# Mutating a minibinder against a Methylophaga antitoxin

The binder covers a largely helical surface, with adjoining loops and the C-terminal tail, on the antitoxin component of a toxin-antitoxin system from Methylophaga nitratireducenticrescens.

Target sequence: MTFNFNALAISDDELNTASDILGIYVKNQKALNHSINDGLNASCLKLLQNELALNSLELSQLLNVSIRTLSRRKSSGKLNKNESQRVFLLTIMIVIANKVLGDHGSALRWLKSPKKALNGISPLEHAKSDQKIEKLINILHQIEHGVFL

Starting binder: HKEEVIQKLRDLIEFAKTFDPGFAEHAVFLVSTLLEMLEDGIISPERALELRNKLKKAAEEKRRQ

Backbone model:
């Protein structure tokens, strides 16, 4: 239920950068997990949408929620736990892609372009579940650090 | 020089194929992902070479174990 950021080898710097992108200000990993479990502020949806340059339909597909559900979250002001986990995990992937590719523009091009290694779909199209996002994070980390875990 | 790095990445893919099937499949996927980044012009040849050298060193280290 709770993310284990250590199991994904996510650094404090990556956590802090993702938190800054989403406007989340917490002391440590434990407090961050608590915030995600309670539900992130719905403003995180727009922040993620802007970071990926997505329209509302693309965002709904990425998060695996309907446009109606997104509208309800804007009204209530808060995401549920699963939505919060997905949003944060996707933001981590963006942060890592920025580092591996060298800049945000290059990261977006990679994230949105069909890849032969992914059987003709883009990394964002592939990233439709937490498990698949985690695999992309691991692949990016392995490339960045020159390891085969 | 971009072409040289592409060839080095292809050579690393062939080296990775010489390992046991489980490791080989994973390693080929990683190096192919990097090769595609370079071929698509998304990363510089210099960055691709740096990452390739790290991956090659790790694969050589695994071979010795």

The binder's second and third helices meet a hydrophobic patch that includes target Trp110, Ile139, Ile143 and Phe148, bordered by a loop carrying Lys115 and Lys116. Each mutant alters the binder and is compared with the best design so far. All structures and outcomes are computed, and none has been confirmed by experiment.

## 1. What does glutamate 36 to tryptophan do?

Result: Predicted affinity is lower. In helix 2, Glu36 lies against target Lys115 and Lys116 and hydrogen-bonds to the backbone of Lys116 and Ala117. Tryptophan cannot be placed reliably, but losing an acid beside this basic loop is a plausible cost.

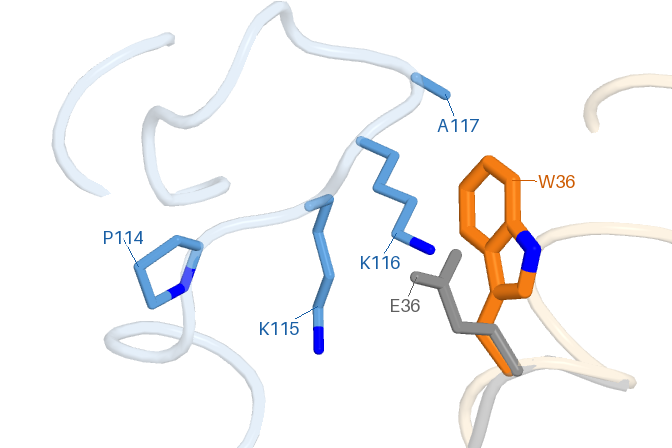
Glutamate 36 (gray) to tryptophan (orange), with target Pro114, Lys115, Lys116 and Ala117 in blue. Only one of the repeated predictions is pictured each time, with dashes for its possible hydrogen bonds; the text counts only contacts that most of the models share.

## 2. What about phenylalanine 15 to aspartate with histidine 26 to asparagine?

Result: The modelled interface is about as good as before, and neither mutation is kept. Position 15, in helix 1, has no lasting target contact either way. Asn26, in helix 2, gives up histidine's hydrogen bond to target Gln142, which suggests that bond is dispensable.

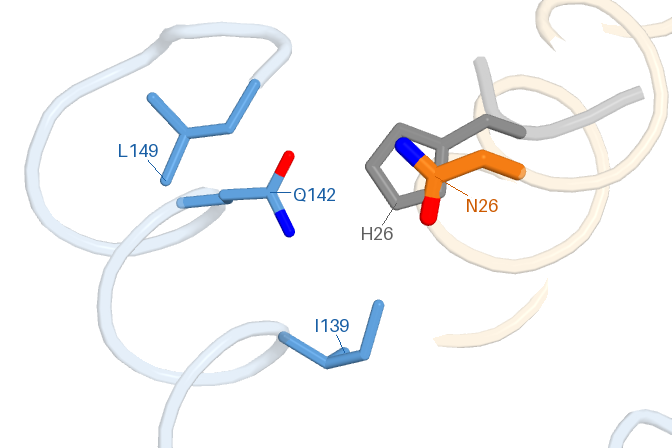
Histidine 26 to asparagine, with target Ile139, Gln142 and Leu149.

## 3. How does leucine 30 to arginine fare?

Result: This mutation is predicted to weaken binding. Arginine keeps leucine's contacts with target Ile139, Gln142, Ile143 and Phe148 and adds a hydrogen bond to Gln142. That bond probably cannot repay the cost of placing a charge among hydrophobic side chains.

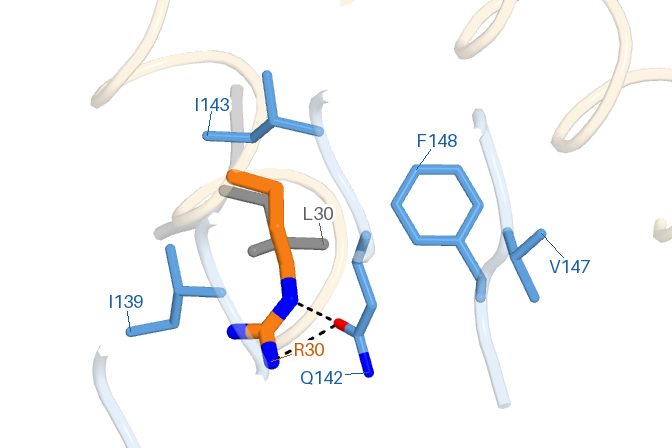
Leucine 30 to arginine, with target Ile139, Gln142, Ile143 and Phe148.

## 4. What follows from lysine 56 to arginine?

Result: Predicted affinity is essentially unchanged, so the starting design stays. This helix 3 position keeps its positive charge, and neither side chain steadily touches the target.

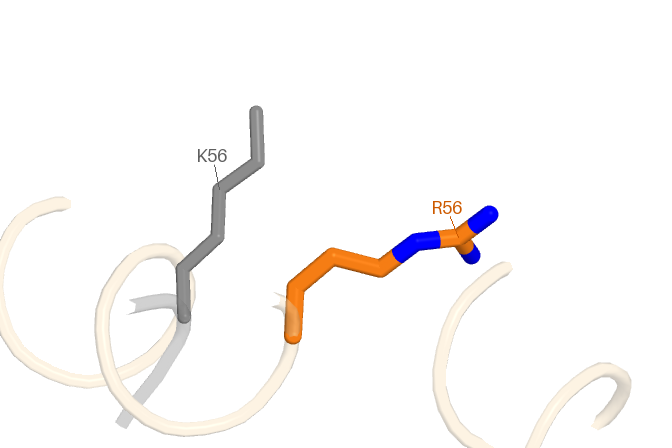
Lysine 56 to arginine, with no target residue close enough to show.

## 5. What does arginine 47 to lysine do?

Result: The modelled interface improves, making this the best design so far. Arg47, in helix 3, only grazes target Lys99 and Val100, and lysine has no steady partner. The binder shifts: its Phe29 gains target Trp110 and Leu136, while its Phe23 and Ala27 leave target Phe148. The benefit may therefore be indirect.

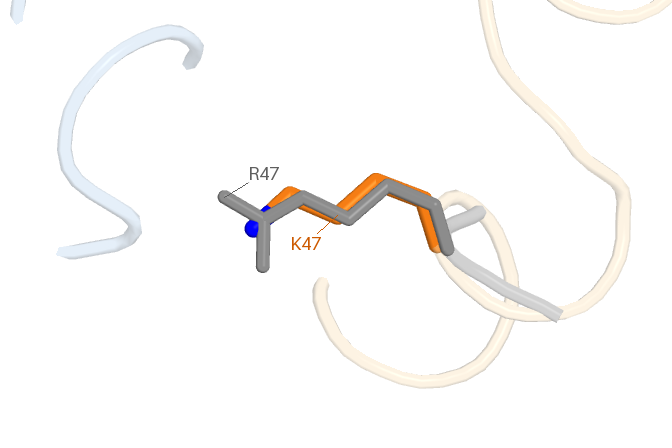
Arginine 47 to lysine, with the old binder overlaid on the new pose and no target residue nearby.

## 6. What about leucine 30 to phenylalanine with leucine 55 to tryptophan?

Result: Predicted affinity is far lower. Phe30 loses leucine's contact with target Ile139, while Trp55, in helix 3, still meets target Phe148. The larger rings may fit poorly, though neither can be blamed alone.

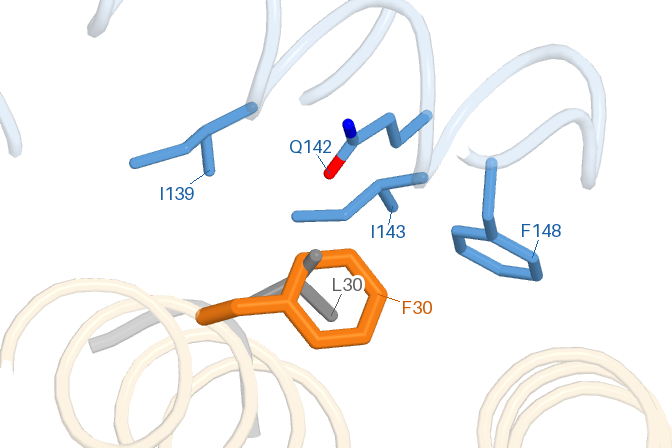
Leucine 30 to phenylalanine, with target Ile139, Gln142, Ile143 and Phe148.

## 7. How does leucine 9 to isoleucine fare?

Result: The mutant scores below the best design so far. Neither side chain, in helix 1, holds a target contact. Binder Leu34 loses target Ile143 while other contacts form, so altered packing within the binder is possible, but the cause is unclear.

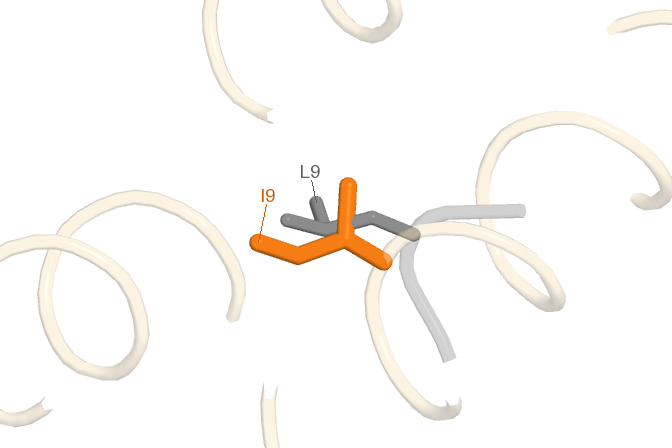
Leucine 9 to isoleucine, with no target residue close enough to show.

## 8. What follows from alanine 58 to glycine?

Result: By the model, this mutant is less likely to bind. Both residues only brush target Phe148, but binder Leu51 and Lys54 lose their contacts with that ring. Glycine's flexibility may loosen helix 3.

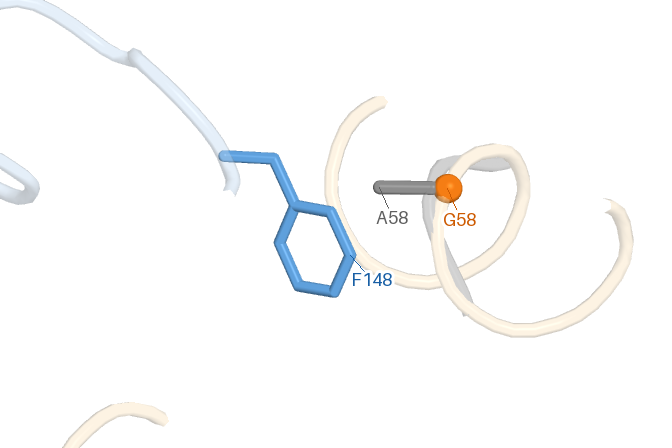
Alanine 58 to glycine, with target Phe148.

## 9. What does serine 32 to methionine do?

Result: The modelled interface deteriorates. Serine, in helix 2, scarcely reaches target Ala117, whereas methionine rests against both it and Lys116. However, binder Phe29, Leu30 and Met37 lose target Trp110, Ile143 and Val100, respectively. Contact at the edge seems to come at the expense of central packing.

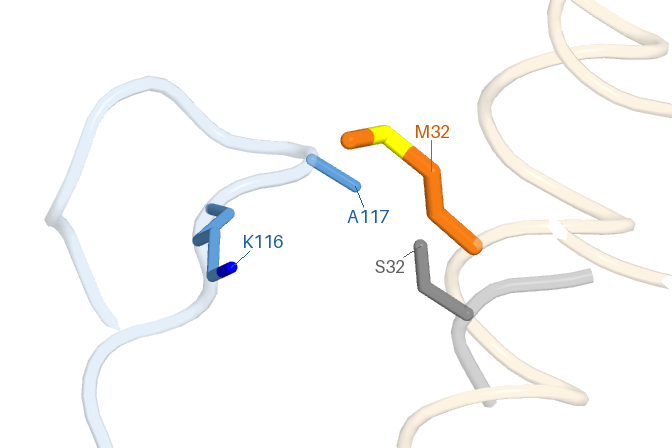
Serine 32 to methionine, with target Lys116 and Ala117.

## 10. What about histidine 26 to asparagine with threonine 33 to isoleucine?

Result: The pair scores level with the best design so far and is not kept. Asn26 loses histidine's contacts with target Ile139 and Gln142. In a shifted pose, position 33 trades target Trp110 for Ala117 and Ile139 while retaining Ile143. A gain and a loss may cancel, but this mutant cannot separate them.

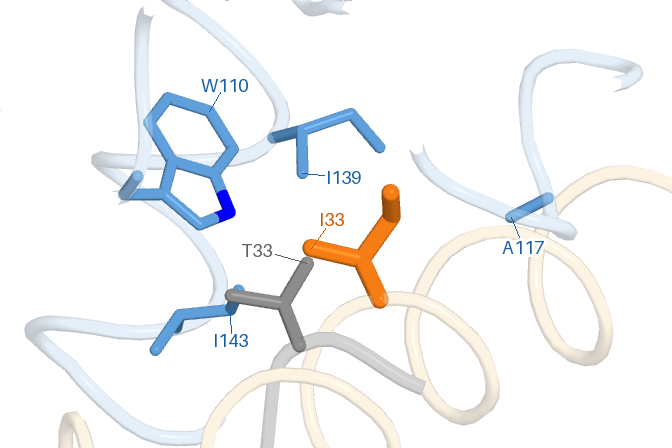
Threonine 33 to isoleucine, with target Trp110, Ala117, Ile139 and Ile143.

## 11. How do leucine 30 to tryptophan and glutamate 36 to aspartate fare?

Result: Together they are predicted to weaken binding greatly. Trp30 hydrogen-bonds to target Gln142 and the Val147 backbone but loses Ile139. Asp36 keeps a salt bridge to target Lys115 and adds a hydrogen bond to Trp110. As in mutant 6, a bulky ring at position 30 is a suspect, though its effect is not isolated.

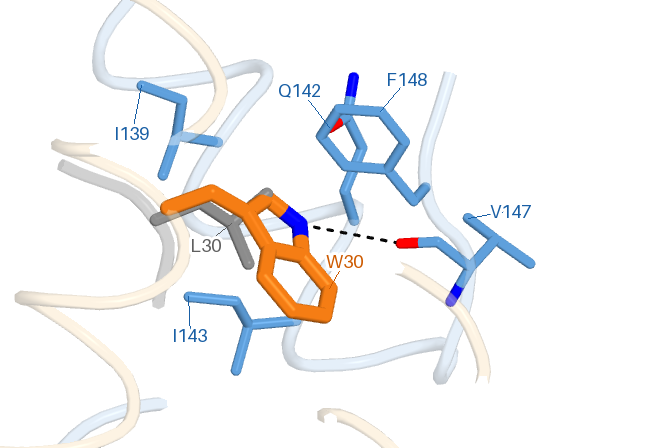
Leucine 30 to tryptophan, with target Ile139, Gln142, Ile143, Val147 and Phe148.

## 12. What follows from serine 32 to asparagine?

Result: Predicted affinity is much lower. Serine's faint contact with target Ala117 disappears, and binder Leu51 and Lys54 leave target Phe148 as binder Phe23 reaches it. These changes do not readily explain so large a drop.

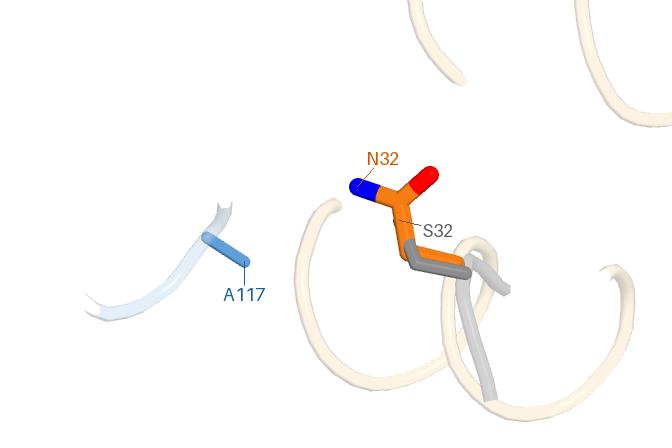
Serine 32 to asparagine, with target Ala117.

## 13. What about aspartate 40 to asparagine with isoleucine 42 to glutamate?

Result: The pair is predicted to strengthen binding, and both mutations are carried forward. In the binder's loop, Ile42 touches target Leu101. With the pose shifted, Glu42 instead lies against target Arg109 and Trp110, hydrogen-bonds to Ser113 and forms a salt bridge with Lys115. Position 40 goes from no steady contact to skimming that lysine. An acid reaching this basic patch is the likelier explanation, although neither mutation is tested alone.

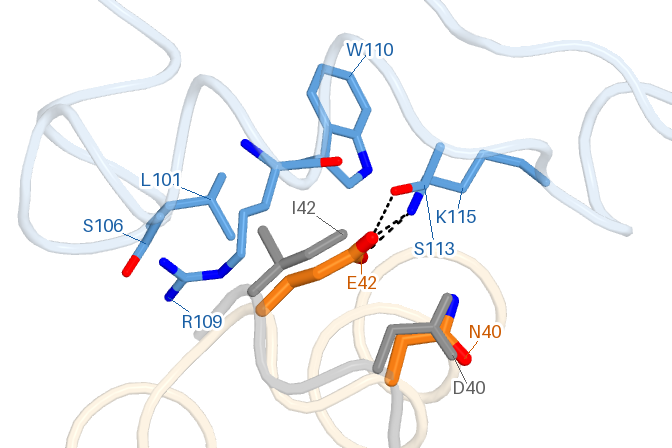
Isoleucine 42 to glutamate and aspartate 40 to asparagine, with the old binder overlaid on the new pose beside target Leu101, Arg109, Trp110, Ser113 and Lys115.

## 14. What does alanine 27 to isoleucine do?

Result: Predicted binding holds steady, and alanine stays. Both side chains reach from helix 2 to target Phe148. Binder His26 and Leu30 gain contacts, yet the extra bulk brings no evident advantage.

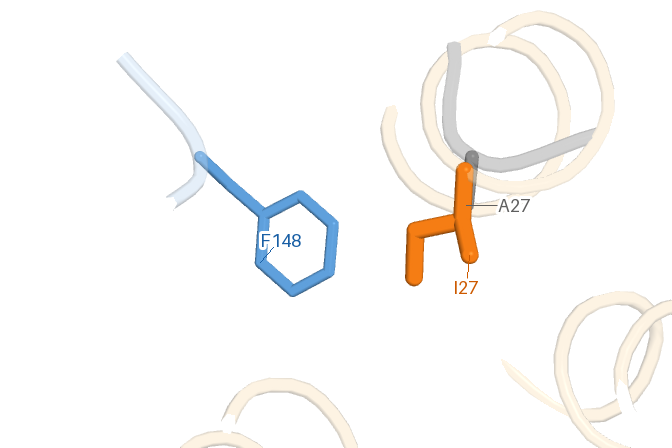
Alanine 27 to isoleucine, with target Phe148.

## 15. How does threonine 33 to isoleucine fare alone?

Result: Predicted affinity is higher, and the mutation is kept. Isoleucine retains threonine's contact with target Ile143 and adds Ile139, while binder His26 gains target Phe148. Replacing a hydroxyl with hydrocarbon plausibly suits these nonpolar neighbours. Unlike mutant 10, this design has His26, Asn40 and Glu42, so context may account for the different outcome.

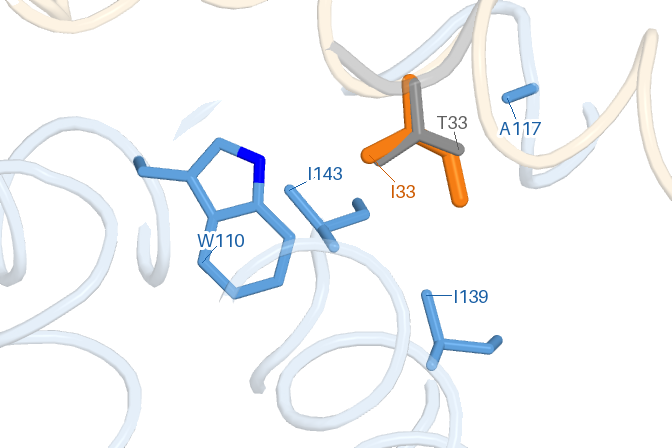
Threonine 33 to isoleucine, with target Trp110, Ala117, Ile139 and Ile143.

## 16. What follows from phenylalanine 29 to valine?

Result: The mutant scores far below the best design so far. Phe29 spans target Ala117 and Ile139, whereas valine makes no lasting contact, and binder His26 loses target Phe148. Valine is probably too short to fill the space.

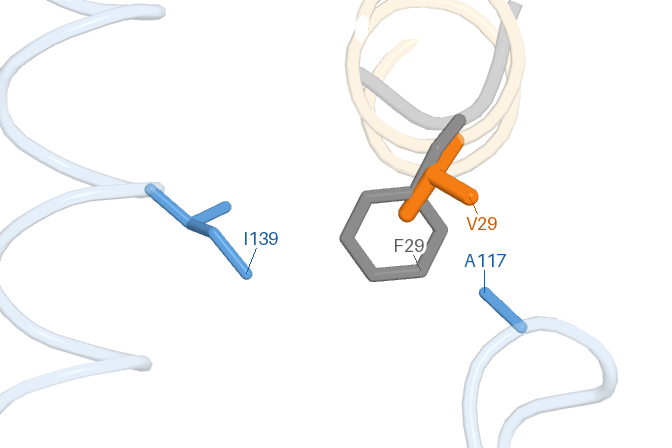
Phenylalanine 29 to valine, with target Ala117 and Ile139.

## Which design is best overall?

Mutant 15 is best, with a confidently modelled interface and predicted affinity far above the start. It combines arginine 47 to lysine, aspartate 40 to asparagine, isoleucine 42 to glutamate and threonine 33 to isoleucine.

Final binder: HKEEVIQKLRDLIEFAKTFDPGFAEHAVFLVSILLEMLENGEISPEKALELRNKLKKAAEEKRRQ

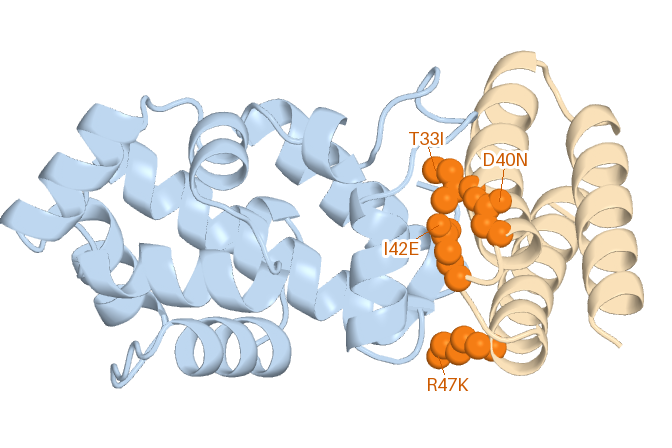
The final complex, with the target pale blue, the binder pale orange and the mutated side chains as orange spheres.

## What does this target want from a binder?

The predictions favor a hydrophobic face on helix 2, with a large ring at 29, leucine at 30 and isoleucine at 33 covering the area around target Ile139 and Ile143. Binder Met37 meets target Val100, Leu101 and Trp110, while helices 2 and 3 surround target Phe148. At the basic loop around target Lys115, the predictions favor binder glutamates at 36 and 42, the latter alongside Asn40. Lysine is preferred to arginine at 47, despite lacking a steady contact.

They argue against charge, and probably bulky rings, at binder position 30, and against a short side chain at 29, tryptophan at 36, larger replacements for Ser32, isoleucine at 9 and glycine at 58. Extra hydrogen bonds or edge contacts do not ensure better predicted binding, especially when central packing suffers.